Biochemist: The target is an Smr domain-containing protein from Vibrio: MLLESIRAATYEPAIRFKTDVTEARQRVVDFAIAEVRKKAEQGETVTVLTLDHIVNARYRLVDWLRSYFIKEGFSFSVSSTPERVTVIIRW

The starting antibody Fv, numbered sequentially along each chain, is: VH: QVQLVQSGAEVKKPGSSVKVSCKASGGSFSIYFIHWVRQAPGQGLEWIGRILPDDGTTNYNQKFKGRATITADKSTSTAYMELSSLRSEDTAVYYCAREGLIIPPTFAYWGQGTLVTVSS VL: QIQLTQSPSSLSASVGDRVTITCSASSSVNSIYWYQQKPGKAPKAWIYYASNLASGVPSRFSGSGSGTDYTLTISSLQPEDFATYYCQQHYNSLITFGGGTKVEIK

Modelled complex:
Amino acid sequence: MLLESIRAATYEPAIRFKTDVTEARQRVVDFAIAEVRKKAEQGETVTVLTLDHIVNARYRLVDWLRSYFIKEGFSFSVSSTPERVTVIIRW
Amino acid sequence: QVQLVQSGAEVKKPGSSVKVSCKASGGSFSIYFIHWVRQAPGQGLEWIGRILPDDGTTNYNQKFKGRATITADKSTSTAYMELSSLRSEDTAVYYCAREGLIIPPTFAYWGQGTLVTVSS
Amino acid sequence: QIQLTQSPSSLSASVGDRVTITCSASSSVNSIYWYQQKPGKAPKAWIYYASNLASGVPSRFSGSGSGTDYTLTISSLQPEDFATYYCQQHYNSLITFGGGTKVEIK
């Protein structure tokens, strides 16, 4: 039991970070799909999403979104300002 | 399913400090900025600052720099806001709110609010 | 810091009226967010990116604007719309709220 406890403490930070990365990426893809669907149902062919620079840099959210939407056949472009990262998804 | 539950109302004397807690449940805590916003009686909303619990990154409204301290405890999924050198104009309801990962700074989840009364 | 000025600070209107409230920024902002708050309650997200309704917001609400001037419009006021409406912006990791517009029944 002591060895298991020591090993858990040793690896827990890295495991927790990977879990956080996985959840953050899943949440942003799910949100983006919902927004694309909402805009499409309104007759639009574009949506604009923004992310905070800090969370994007920490979890590489824009890169993950790009990979998903390019693979699905969407147009995907990115614009950055000091305040935020803006993603434009077109169909 | 996501809930933010804040600590109870407080009555404080001028010159003292208050520390309000905000416990999150129903999802990940570390990946979302937690914001603090206050509202004096009959007044509007005033932003105090925010924290990302994952790495402790904070940003403050300049008005509160030097008096406000925002912290988070990942093990208890709890954010804190401490305000020092209290004055009567600090009497307000203090809210915590969670920022979404997309379309910041949209605050979809808010705590119930904590009334802090500062009186002599 | 960017300041947001809302007008009017309060208004009285009848059920069925069209009401418009404005939010003016001291310098150009990328977008404005709107919140609805009822007495004793926390604010609710209402409009994002100036013109997009949050989930569950009735279609009688609309938002518009760009640059420094933004509006929230209610096309036909209903009893449940009596509340205070706040605009908000985000610039350089800082957040500013407008002073609020209280909408009351006449």

Structural biologist: All structures and outcomes here are computed predictions, untested by experiment.

Biochemist: The first trial is S to H at position H:28, in the heavy chain. Is this variant a stronger binder than the starting design?

Structural biologist: No, it is predicted to be equivalent. H:S28 hydrogen-bonds to the target's E23. Histidine lies against E23 and bonds to the target's D20 instead, as H:S30 now does too, with no apparent net benefit. The start remains the working design.

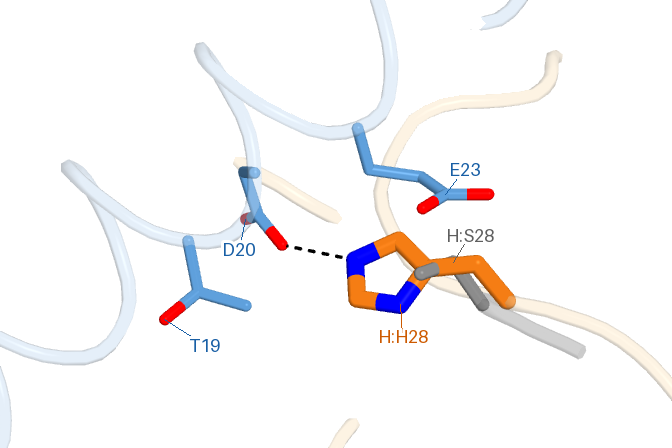
S to H at position H:28, with the old side chain gray, the new one orange, and target T19, D20 and E23 blue. The close-ups each come from a single predicted structure, whose polar contacts are dashed; a bond that most other predictions lack is treated as absent in the text.

Biochemist: What does Y to D at position H:32 do to affinity?

Structural biologist: It lowers predicted affinity, so tyrosine stays. Aspartate turns a glancing contact with target R27 into a salt bridge, but H:I103 loses its backbone hydrogen bond to target T50, and H:I102 leaves target L49. Those CDR-H3 shifts may outweigh the new charge pair.

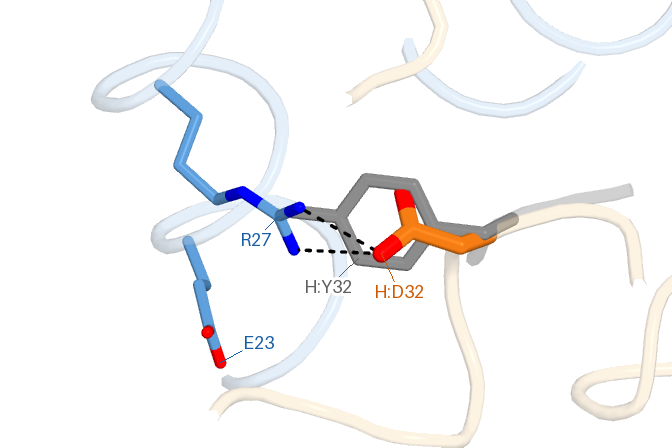
Y to D at position H:32, with target E23 and R27.

Biochemist: Is I to G at position H:102 likely to reinforce the interaction?

Structural biologist: Yes, it is predicted to, and this becomes the working design. Isoleucine rests on target V28, F31, L49 and L51, whereas glycine only grazes T50 and D52. H:L101 gains a backbone bond to D52 and contact with V55, while H:I103 reaches V28 but loses its T50 bond. Glycine may give its neighbours room to settle.

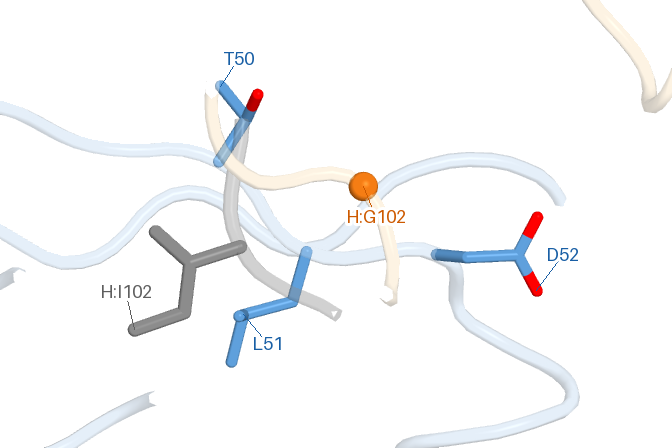
I to G at position H:102, with the old binder overlaid on the new pose beside target T50, L51 and D52.

Biochemist: Does L to M at position H:52 make a stronger binder?

Structural biologist: No, a far weaker one in the prediction, so leucine stays. Its packing against target V55 dwindles with methionine, and H:L101 loses its backbone bond to D52. The branched side chain may fit better, though these changes hardly explain so large a drop.

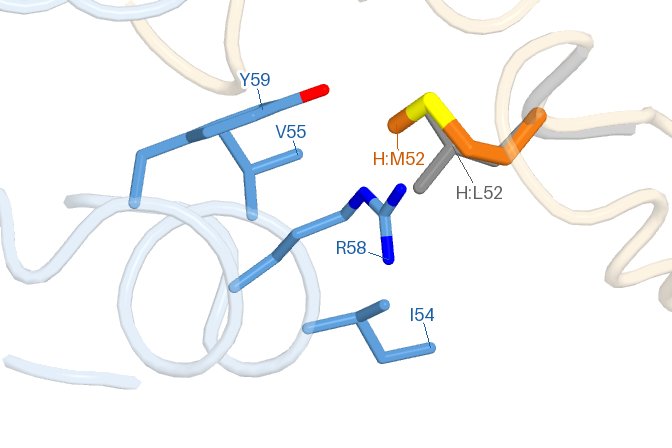
L to M at position H:52, with target I54, V55, R58 and Y59.

Biochemist: How does affinity respond to P to D at position H:104 plus, in the light chain, N to S at position L:30?

Structural biologist: It is predicted to rise, and both substitutions are kept. H:D104 touches target F31 as proline does, while L:S30 gives up asparagine's contact with R84. H:I103 gains hydrophobic packing on target L49 and L51, although H:L101 lets go of D52 and V55. Removing proline may relax the loop, but neither substitution is tested alone.

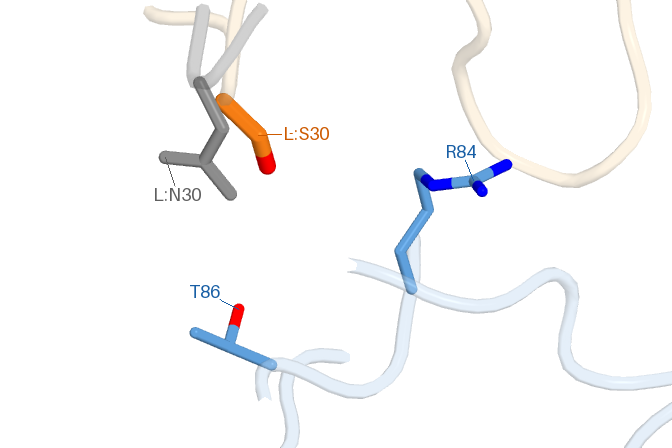
N to S at position L:30, with target R84 and T86.

Biochemist: Take F to M at position H:33, G to Q at H:100, I to S at H:103 and P to A at H:105. Is the interaction likely to be reinforced?

Structural biologist: Yes, that is the prediction, and all four enter the working design. H:M33 preserves contact with target I54 and V55, H:Q100 newly meets F31, and H:A105 loses proline's faint touch on R84. H:S103 retains F31 but sheds isoleucine's other hydrophobic contacts. The backbones of H:G102, H:S103 and H:D104 now hydrogen-bond to that of T50. This pairing may more than repay the lost packing, though no single substitution can take credit.

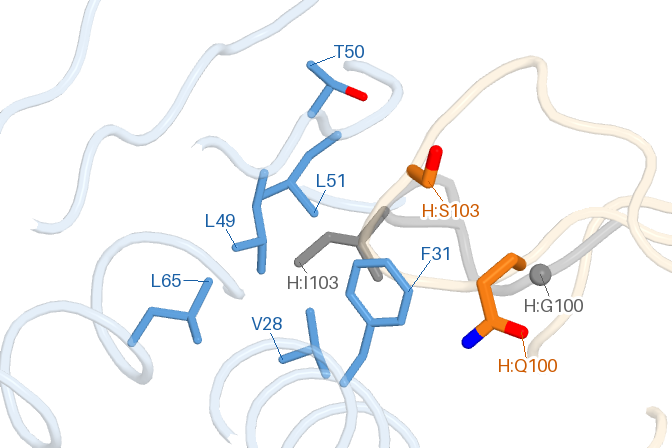
I to S at position H:103 and G to Q at H:100, with target V28, F31, L49, T50 and L51.

Biochemist: Is the binder stronger with I to L at position H:31 and Y to E at L:48?

Structural biologist: No, it is predicted to be much weaker, and both are dropped. H:I31 nestles among target D20, E23, A24 and Y59, and the framework residue L:Y48 hydrogen-bonds to E35 and K38. Glutamate might repel E35, but the variant cannot be placed reliably, so its contacts are unknown.

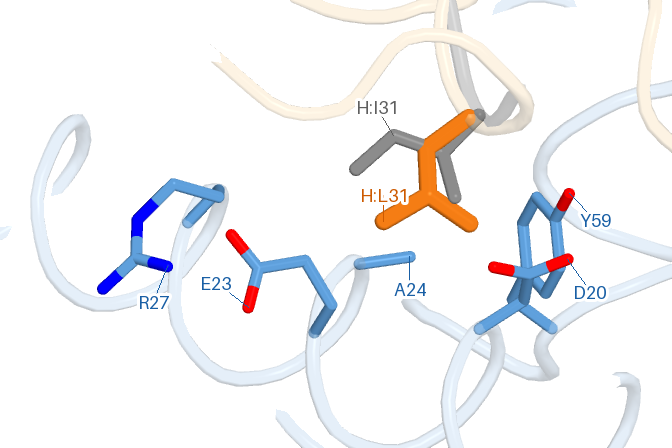
I to L at position H:31, overlaid on the earlier pose with target D20, E23, A24 and Y59.

Biochemist: What happens to affinity with L to K at position H:52, S to A at H:103, Y to V at L:33 and Y to K at L:48?

Structural biologist: Predicted affinity falls sharply, so none is kept. In the working design, H:L52 skims target R58, H:S103 engages F31 and T50, L:Y33 bonds to R84, and L:Y48 to E35 and K38. The variant's arrangement is uncertain, but losing the tyrosines and putting lysines near R58 and K38 could both hurt.

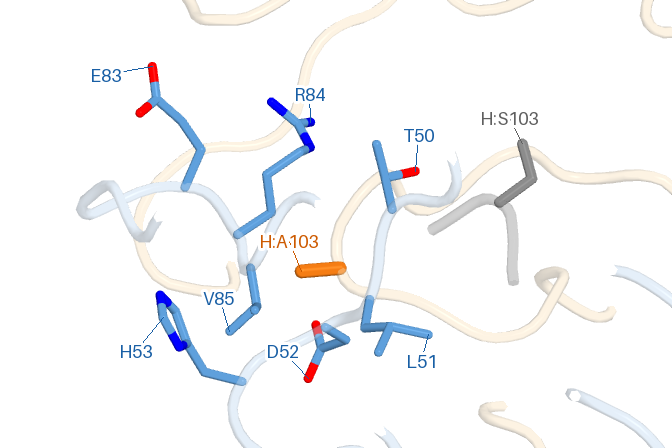
S to A at position H:103, overlaid on the earlier pose with target T50, L51, D52 and R84.

Biochemist: Are Q to L at position H:100, G to I at H:102, L to A at L:53 and Y to H at L:91 likely to reinforce binding?

Structural biologist: No, they are expected to undermine it, and the working design stands. H:L100 still meets target F31, L:A53 keeps the backbone bond to K38, and L:H91 trades P82 contact for a hydrogen bond to E83. H:I102 regains its hydrophobic patch but lacks glycine's backbone bond to T50. That exchange may be costly, although H:S30 and L:S30 also lose bonds to D20 and E83, respectively.

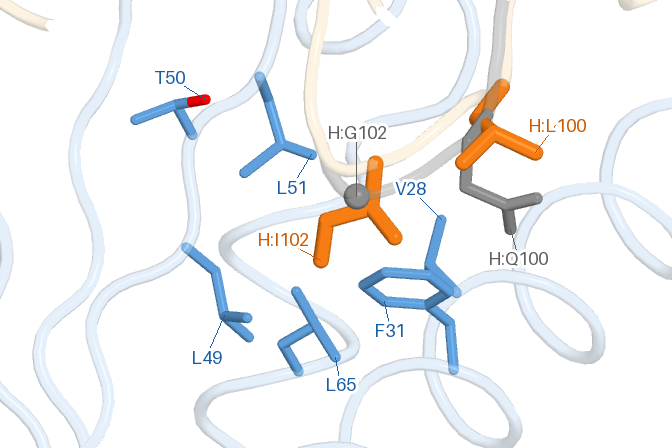
G to I at position H:102 and Q to L at H:100, with target V28, F31, L49, T50 and L51.

Biochemist: Do R to G at position H:50, D to A at H:55, L to I at H:101 and S to T at L:28 give a stronger binder?

Structural biologist: No, modelled binding is far weaker, and they are discarded. No trustworthy complex emerges. The substitutions remove the salt bridges from H:R50 to target D52 and from H:D55 to R58, a plausible cost. They also reshape H:L101, which lies on A24 and V28, and L:S28, which only brushes E83.

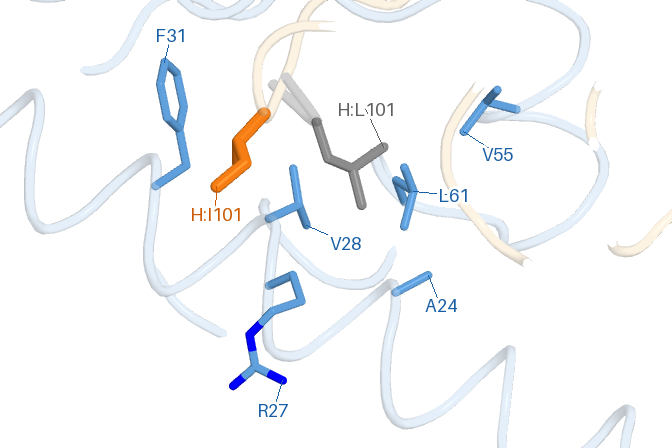
L to I at position H:101, overlaid on the earlier pose with target A24, R27, V28 and F31.

Biochemist: What does Y to N at position L:91 do to affinity?

Structural biologist: Nothing meaningful; predicted affinity holds steady, and tyrosine stays. Asparagine keeps contact with target E83 but not P82, and L:Y33 loses its bond to R84. Those lost contacts seem dispensable here.

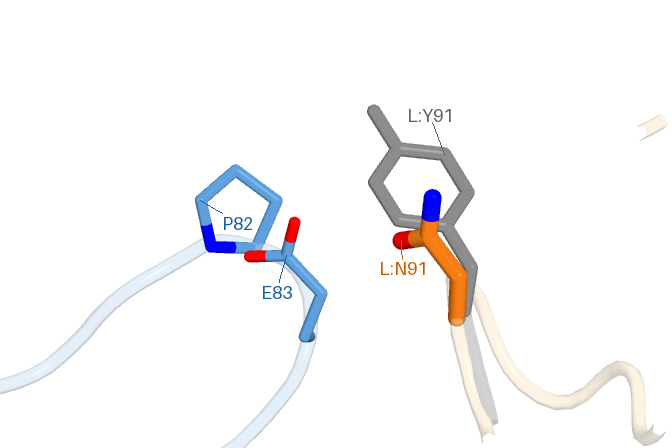
Y to N at position L:91, with target P82 and E83.

Biochemist: Is the interaction likely to be reinforced by T to L at position H:57 and S to F at H:103?

Structural biologist: No, it is predicted to be badly undermined, so neither is adopted. H:L57 touches target I54 as threonine does. H:F103 spreads across V28, F31, L49, T50, L51 and L65, but its backbone bond to T50 disappears, and H:Q100 loses F31. The ring may cover hydrophobic surface at the expense of the loop's fit.

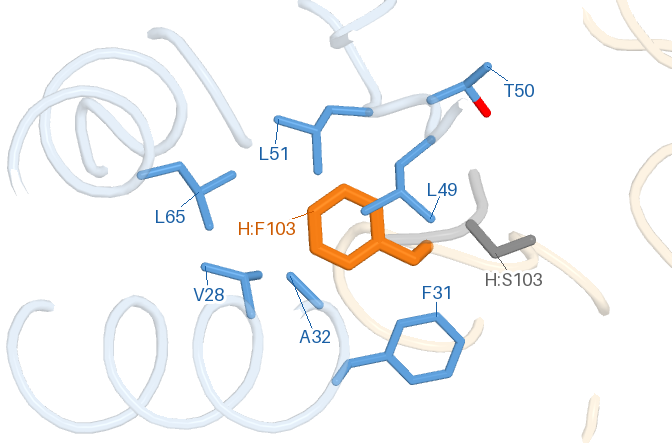
S to F at position H:103, with target V28, F31, L49, T50, L51 and L65.

Biochemist: Is a variant with G to D at position H:102 and Y to A at L:91 a stronger binder?

Structural biologist: No, computed binding is much weaker, and the working design is unchanged. H:G102 pairs with target T50's backbone, and L:Y91 leans on P82 and E83; the new contacts cannot be read with confidence. Since L:91 tolerates asparagine, I suspect the aspartate, a charge beside a hydrophobic patch, though alanine may contribute.

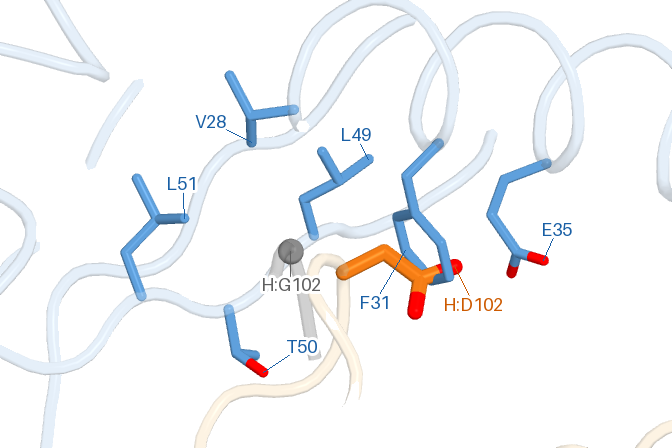
G to D at position H:102, overlaid on the earlier pose with target F31, E35, L49 and T50.

Biochemist: How does I to Y at position H:31 affect affinity?

Structural biologist: It greatly lowers predicted affinity, so isoleucine stays. The niche formed by target D20, E23, A24 and Y59 may be selective for isoleucine's shape, which would also fit the earlier leucine result. With no dependable placement for the variant, that remains an inference.

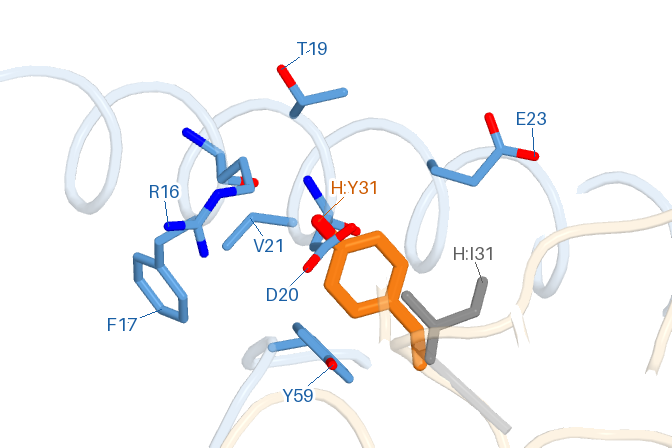
I to Y at position H:31, overlaid on the earlier pose with target F17, D20, E23 and Y59.

Biochemist: Are R to L at position H:50 and S to T at L:30 likely to reinforce the interaction?

Structural biologist: No, they are expected to weaken it severely, and both are set aside. Leucine cannot replace arginine's salt bridge to target D52, and threonine might disturb the bonds L:S30 now makes to E83 and R84. The variant's binding geometry is unresolved. Both trials replacing H:R50 fare very poorly, but neither isolates it.

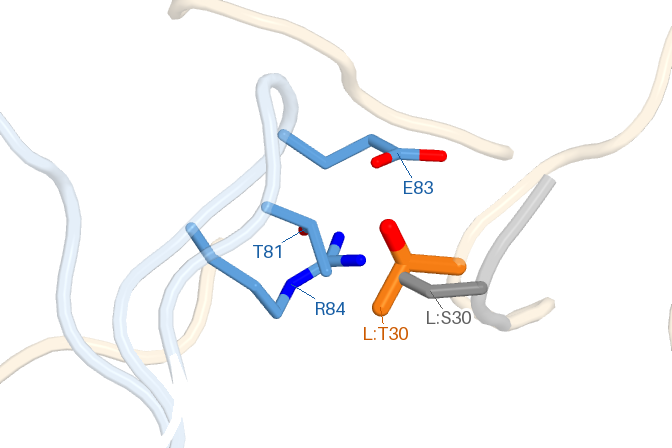
S to T at position L:30, overlaid on the earlier pose with target T81, E83 and R84.

Biochemist: Which design is best overall?

Structural biologist: The one from the sixth trial, predicted to bind far better than the start. It carries H:M33, H:Q100, H:G102, H:S103, H:D104, H:A105 and L:S30: VH: QVQLVQSGAEVKKPGSSVKVSCKASGGSFSIYMIHWVRQAPGQGLEWIGRILPDDGTTNYNQKFKGRATITADKSTSTAYMELSSLRSEDTAVYYCAREQLGSDATFAYWGQGTLVTVSS VL: QIQLTQSPSSLSASVGDRVTITCSASSSVSSIYWYQQKPGKAPKAWIYYASNLASGVPSRFSGSGSGTDYTLTISSLQPEDFATYYCQQHYNSLITFGGGTKVEIK

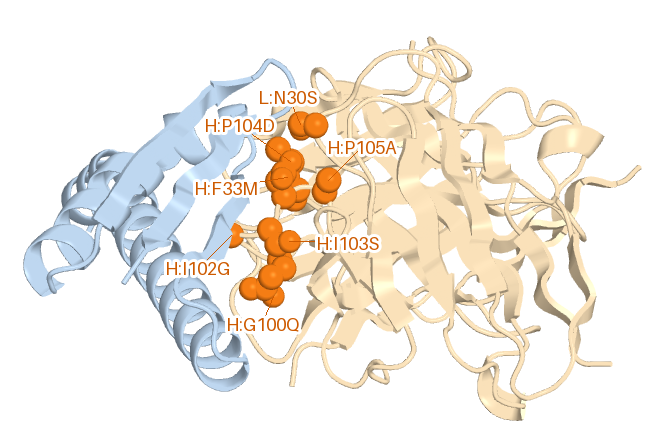
The final complex, with the target pale blue, the binder pale orange, and side chains differing from the start as orange spheres.

Biochemist: What does this target want from a binder?

Structural biologist: The predictions favor a CDR-H3 that pairs with target T50's backbone, with glycine at H:102, a small residue at H:103, and H:D104, which in the final design forms a salt bridge with R84. Around it, they favor well-fitted aliphatic side chains, most clearly H:I31 and H:L52, with H:L101 against A24 and V28.

They also favor keeping H:R50 opposite D52, aspartates at H:54 and H:55 beside R58, and L:Y48 bonding to E35 and K38, although none is tested alone. H:28 and L:91 allow some variation. The changes to avoid appear to be bulk or charge at H:102, aromatic rings at H:31 or H:103, and extra side-chain contact that disrupts the final loop's backbone pairing.